# Design review of a nanobody against ribosomal protein bS6

The target was small ribosomal subunit protein bS6 from Candidatus Levybacteria.

Target sequence: MRKYQLVVVLKPDLKKDQKDKLFTDVKKLMGNVSGDKLESLGEKKLSYPIKRERRGEFAVLAFEADNIAQDFNKRIGIKEEVLRHLLVRN

Starting nanobody, numbered sequentially along the chain: QVQLVESGGGLVQAGGSLRLSCAASRRDGIIFRMAWFRQAPGKEREFVAKIDFIGRTTTYGDSVKGRFTISRDNAEYLVYLQMDSLKPEDTAVYYCAALVVEDLGDGLRPGYYWGQGTQVTVSS

All structures and binding effects described here came from computed predictions, not from measurements.

## CDR3 and CDR1 along the target's strands

Trial 1 made the replacement P110G, and with it the binder was predicted to hold the target less firmly than the starting design, which remained the incumbent. The CDR3 proline had only grazed target L86. The glycine variant could not be placed reliably on the target, so its contacts offered no explanation, though glycine may have left the loop too flexible.

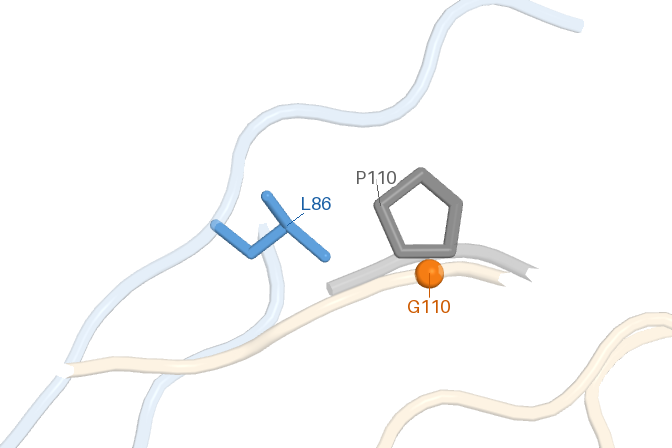
Binder P110G beside target L86, with the old side chain in gray, the new one in orange and target residues in blue. These views use one predicted model apiece and draw its polar contacts as dashes; the text counts only contacts that most of the models share.

Trial 2 tested G105D, also in CDR3, and here predicted binding stayed about level. The glycine backbone had hydrogen-bonded to target Y48 and R84, whereas aspartate merely brushed those residues and S47. Meanwhile, binder D103 gained a hydrogen bond to the backbone of target S47 and packing against target F58. The losses and gains may have cancelled, and the replacement was not kept.

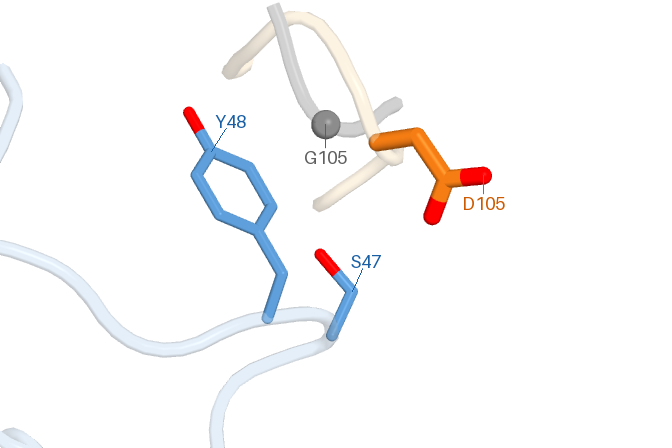
Binder G105D near target S47 and Y48.

Trial 3 combined F32L+P110K, and in this variant the modelled interaction was greatly strengthened. In CDR1, leucine kept the phenylalanine's contacts with target Q5, V7 and V60 and added V88. In CDR3, lysine lightly touched target V88 as well as L86. Elsewhere, binder I54 settled against target A62, binder V101 met target V7, and binder D103 hydrogen-bonded to the backbone of target S47.

A smaller, branched side chain may have let the binder sit closer to these valine-rich strands, but neither replacement was tried alone, so the credit belonged to the pair. Both entered the incumbent.

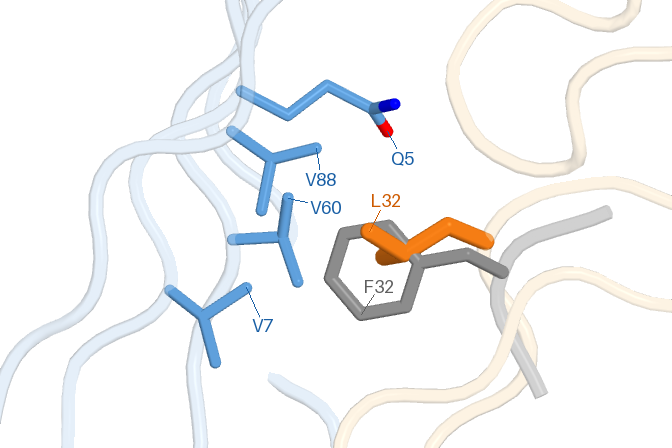
Binder F32L among target Q5, V7, V60 and V88.

In trial 4, the G105P variant gained predicted affinity and became the incumbent. Glycine and proline both made a backbone hydrogen bond to target R84, so the contacts did not account for the gain. One possibility was that proline restrained CDR3 while preserving a bond that aspartate had given up.

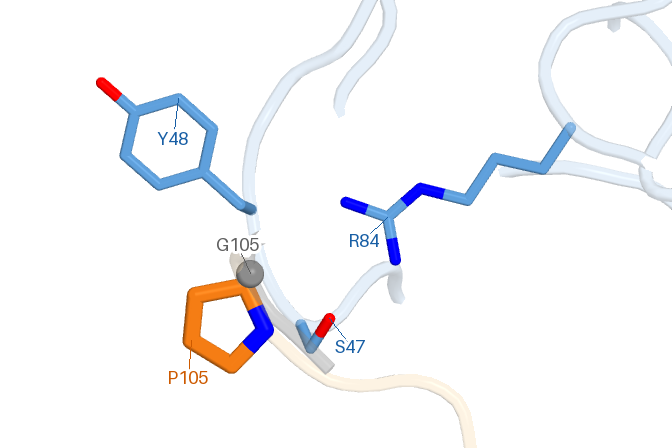
Binder G105P beside target S47, Y48 and R84.

## CDR2 beside target K37 and A62

With G55T, in trial 5, the binder was predicted to grip the target more firmly. Glycine had made glancing contact with target K37, and threonine extended this to target A62. Its neighbours changed more: binder D52 gained a hydrogen bond to target Q5, and the backbone of binder I54 gained one to target K37. The beta-branched threonine plausibly steadied CDR2 in a shape suited to those bonds. The incumbent now carried F32L+G55T+G105P+P110K.

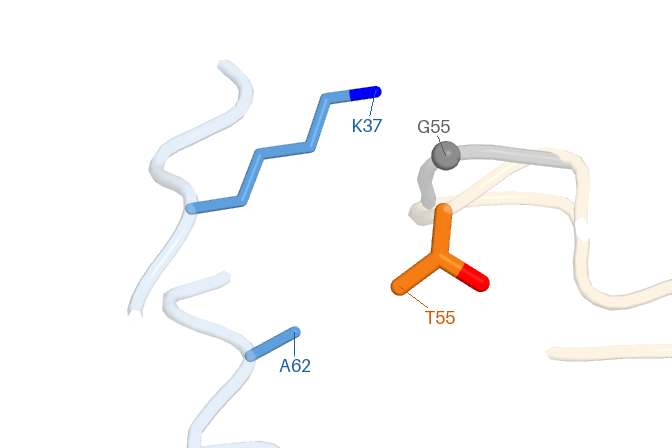
Binder G55T with target K37 and A62.

## CDR3 at the patch around target V7, V9 and L86

Trial 6 introduced L108I, which lowered predicted binding and was dropped. Leucine had rested against target V7, V9, R84, H85 and L86, while isoleucine retained only R84 and L86. The two side chains are alike in size and hydrophobicity, so shape was the likely cause: branching nearer the backbone seemed to keep isoleucine from filling the space toward the target's valines.

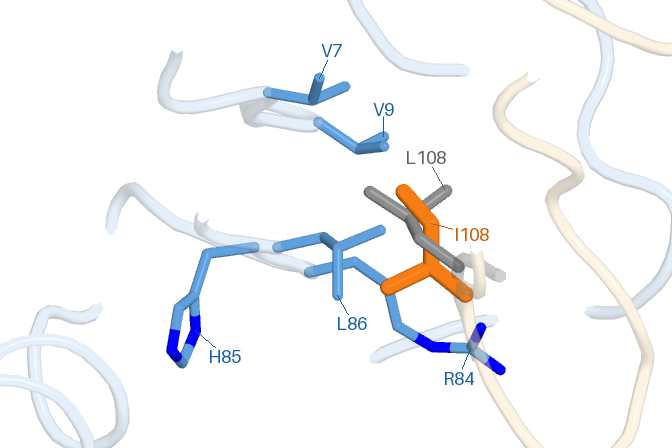
Binder L108I with target V7, V9, R84, H85 and L86.

## The CDR1 and CDR3 margins

In the D28N variant of trial 7, the computed interaction was essentially preserved. Neither aspartate nor asparagine made a lasting contact with the target from this CDR1 position, which suggested that the negative charge had little part in binding. The incumbent kept D28.

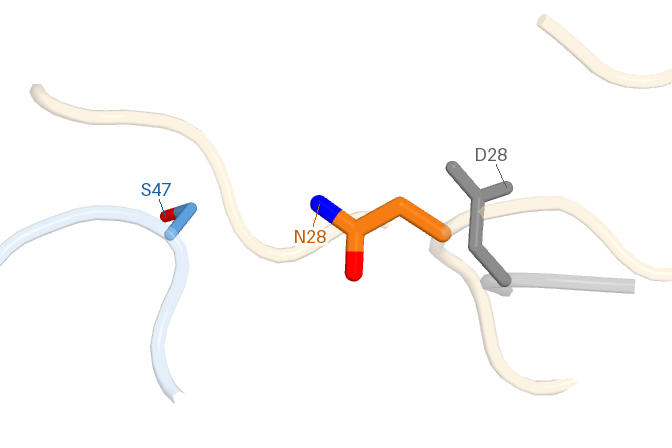
Binder D28N, shown with target S47.

In trial 8, the D28N+K110A variant roughly kept its predicted affinity. Binder residue 28 again had no steady partner. Binder K110, which in the incumbent now lay against target V88, gave way to an alanine that only skimmed target L86 and V88. Trimming that contact had no evident cost in this combination, and the pair was not adopted.

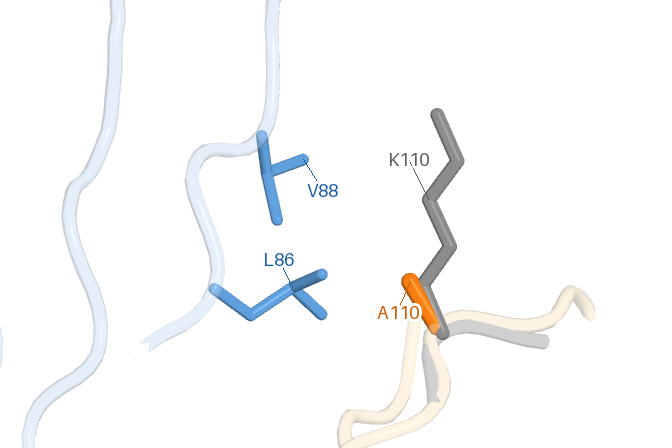
Binder K110A, from D28N+K110A, beside target L86 and V88.

With K110A alone, in trial 9, the binder was expected to hold the target about as firmly as the incumbent. Alanine again traded the lysine's packing on target V88 for faint contact with L86 and V88. This made it unlikely that D28N had masked a loss, and implied that this background needed neither the lysine's charge nor its length. K110 stayed in place.

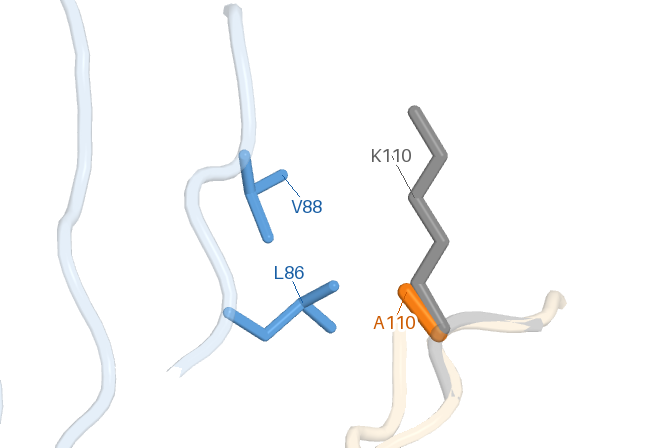
Binder K110A on its own, beside target L86 and V88.

## Charged and hydrophobic contacts of CDR2 and CDR3

Trial 10 made D103E in CDR3, and here modelled binding held about steady. Aspartate had formed side-chain and backbone hydrogen bonds with target S47, leaned on target F58 and made a salt bridge with target R84. Glutamate, longer by one methylene, lost the salt bridge and the bond from its own backbone. It still hydrogen-bonded to S47 and lay against F58, however, and it reached target L46. That added packing may have offset the polar losses. The incumbent was unchanged.

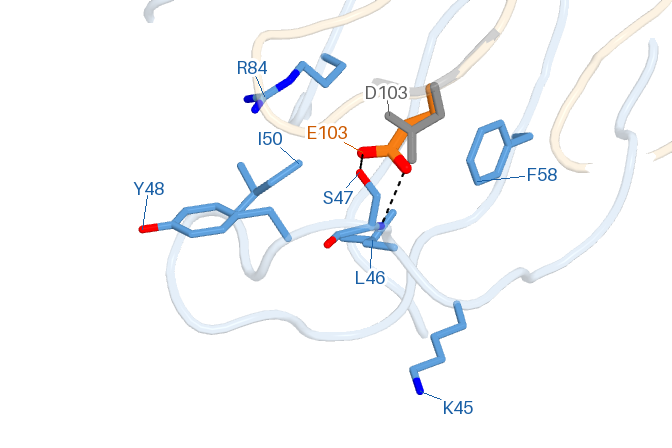
Binder D103E among target K45, L46, S47, Y48, I50, F58 and R84.

In the R56K variant of trial 11, the predicted interaction was largely maintained. The CDR2 arginine had formed a salt bridge with target E39, whereas lysine lost it and sat near the like charge of target K37. These contacts looked unfavorable and did not explain the even result, although charges exposed to water often contribute little. R56 was retained.

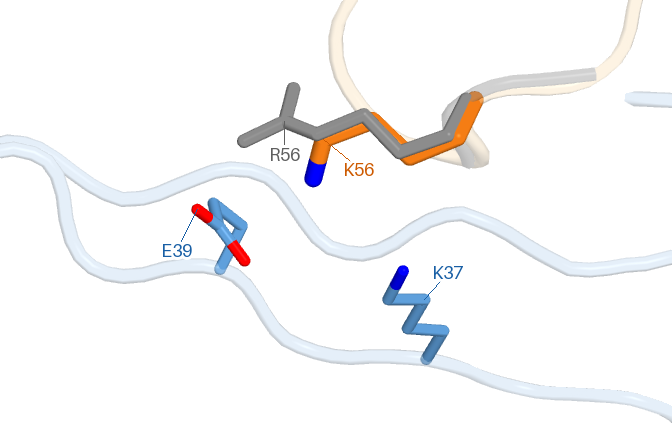
Binder R56K with target K37 and E39.

In trial 12, the L108P variant lost a great deal of predicted affinity and was discarded. Like isoleucine, proline kept contact with target R84 and L86 but gave up V7, V9 and H85. In addition, binder D103 lost its backbone hydrogen bond to target S47 and its packing against target F58. The compact ring probably both underfilled the hydrophobic patch and distorted CDR3, which would account for a larger penalty than isoleucine's.

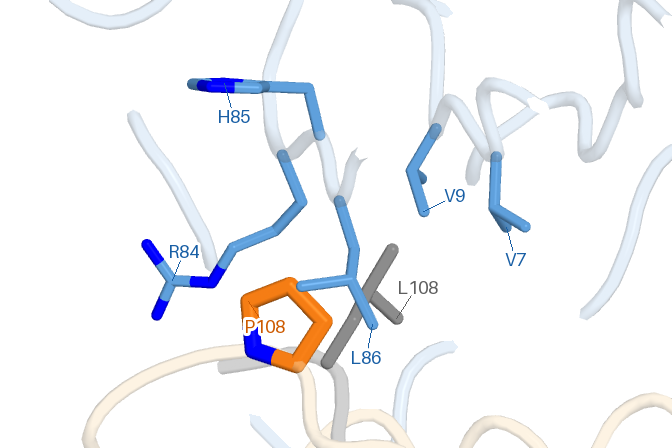
Binder L108P with target V7, V9, R84, H85 and L86.

With R56K+D103E, in trial 13, the binder held the target about as firmly in the prediction. Each residue behaved as it had alone: binder K56 lay near target K37, and binder E103 contacted target L46, S47 and F58. The salt bridges to target E39 and R84 were now missing together, which suggested that neither was essential. The pair was not carried forward.

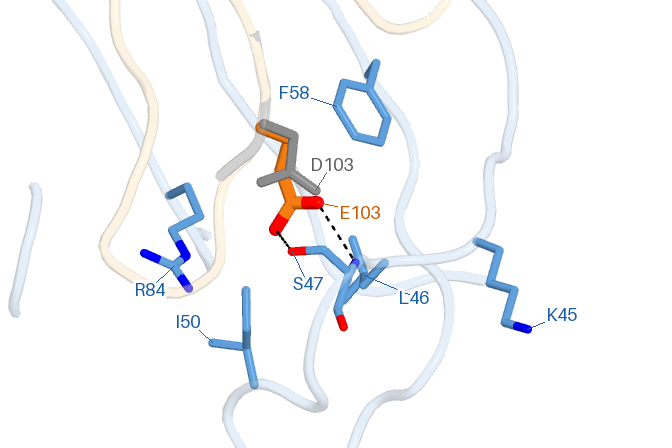
Binder D103E, from R56K+D103E, among target K45, L46, S47, I50, F58 and R84.

Trial 14 tested L108D+R109V, and here predicted binding fell sharply. Aspartate kept none of the leucine's contacts, although valine pressed against target L86, which arginine had only brushed. The losses spread to the other loops: binder L32 came away from target V60 and V88, and binder I54 lost its backbone hydrogen bond to target K37. The cost of placing a carboxylate on a largely hydrophobic patch was a plausible cause, but neither replacement was isolated. The incumbent stood.

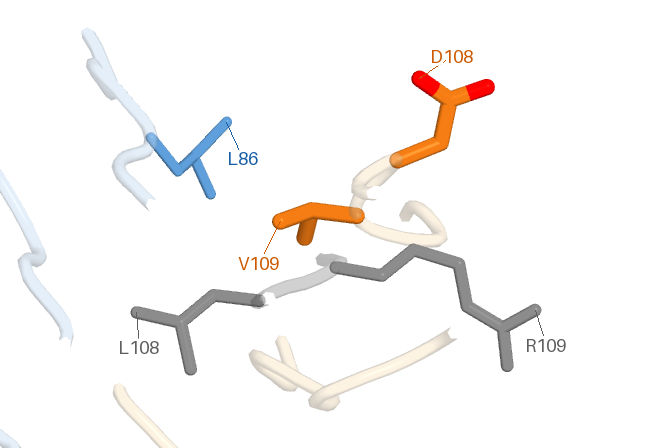
Binder L108D+R109V near target L86, with the old binder superimposed on the new pose.

## CDR3 beside target Y48, R84 and V88

In the P105N variant of trial 15, the modelled interaction was about as strong as before. Asparagine kept the proline's backbone hydrogen bond to target R84 and added packing against target Y48, while binder G107 gained a backbone bond to R84. These additions may have made up for the lost rigidity, so proline was not the only workable choice, though it stayed in the incumbent.

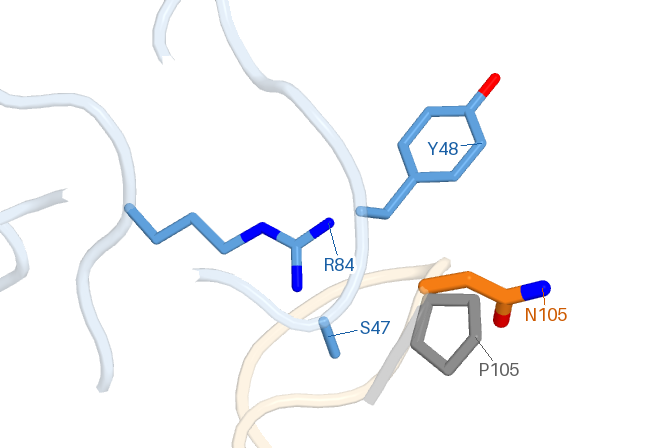
Binder P105N beside target S47, Y48 and R84.

In trial 16, the K110R variant kept about the same predicted affinity and was not adopted. Where lysine had rested on target V88, arginine made only light contact with target L86, V88 and R89. Together with the alanine result, this pointed to a position tolerant of very different side chains.

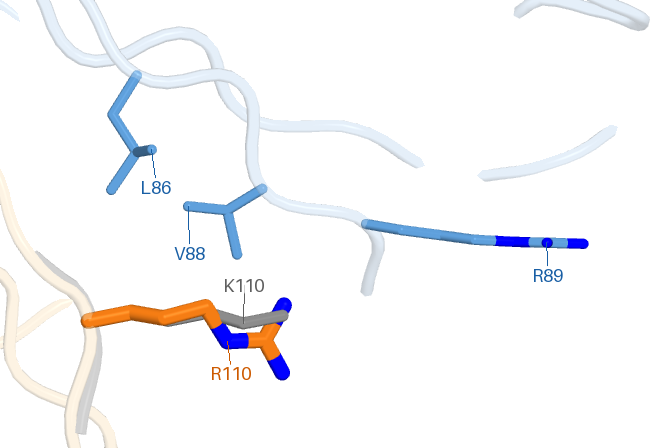
Binder K110R with target L86, V88 and R89.

## The interface as a whole

The best design was the incumbent from trial 5, carrying F32L+G55T+G105P+P110K. It was predicted to bind far better than the starting nanobody, and its interface was modelled with confidence.

Its sequence: QVQLVESGGGLVQAGGSLRLSCAASRRDGIILRMAWFRQAPGKEREFVAKIDFITRTTTYGDSVKGRFTISRDNAEYLVYLQMDSLKPEDTAVYYCAALVVEDLPDGLRKGYYWGQGTQVTVSS

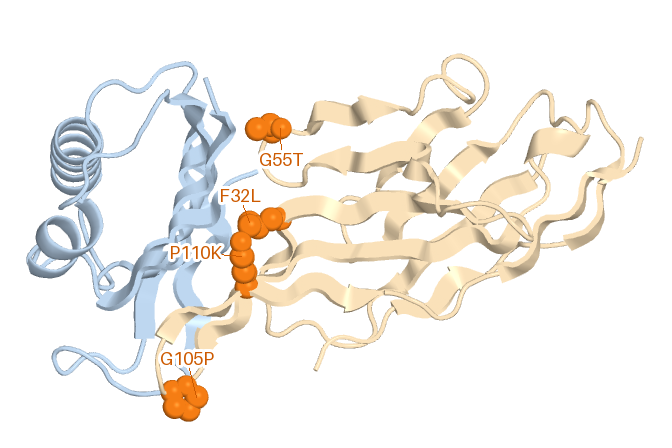
The final complex, with the target in pale blue, the binder in pale orange and the side chains that differ from the start as orange spheres.

The predictions favored well-fitted hydrophobic side chains across the target's strands. The clearest preference was for leucine at binder position 108, covering target V7, V9, R84, H85 and L86. Binder L32 covered target V7, V60 and V88, though its benefit was seen only together with P110K. Binder I30, I54 and V101 completed this packing and were never varied.

Around that core, the predictions favored threonine over glycine at binder position 55, and proline over glycine at 105, where asparagine did about as well as proline and likewise kept the backbone bond to target R84. Binder position 103 accepted either acidic residue against target S47 and F58. Binder R33, D52 and L104 supplied further hydrogen bonds whose value went untested. Positions 28, 56 and 110 of the binder allowed some latitude, accepting asparagine, lysine, and alanine or arginine, respectively.

The choices to avoid, on these predictions, were isoleucine and especially proline at binder position 108, the L108D+R109V pair, and, with less structural certainty, glycine at binder position 110.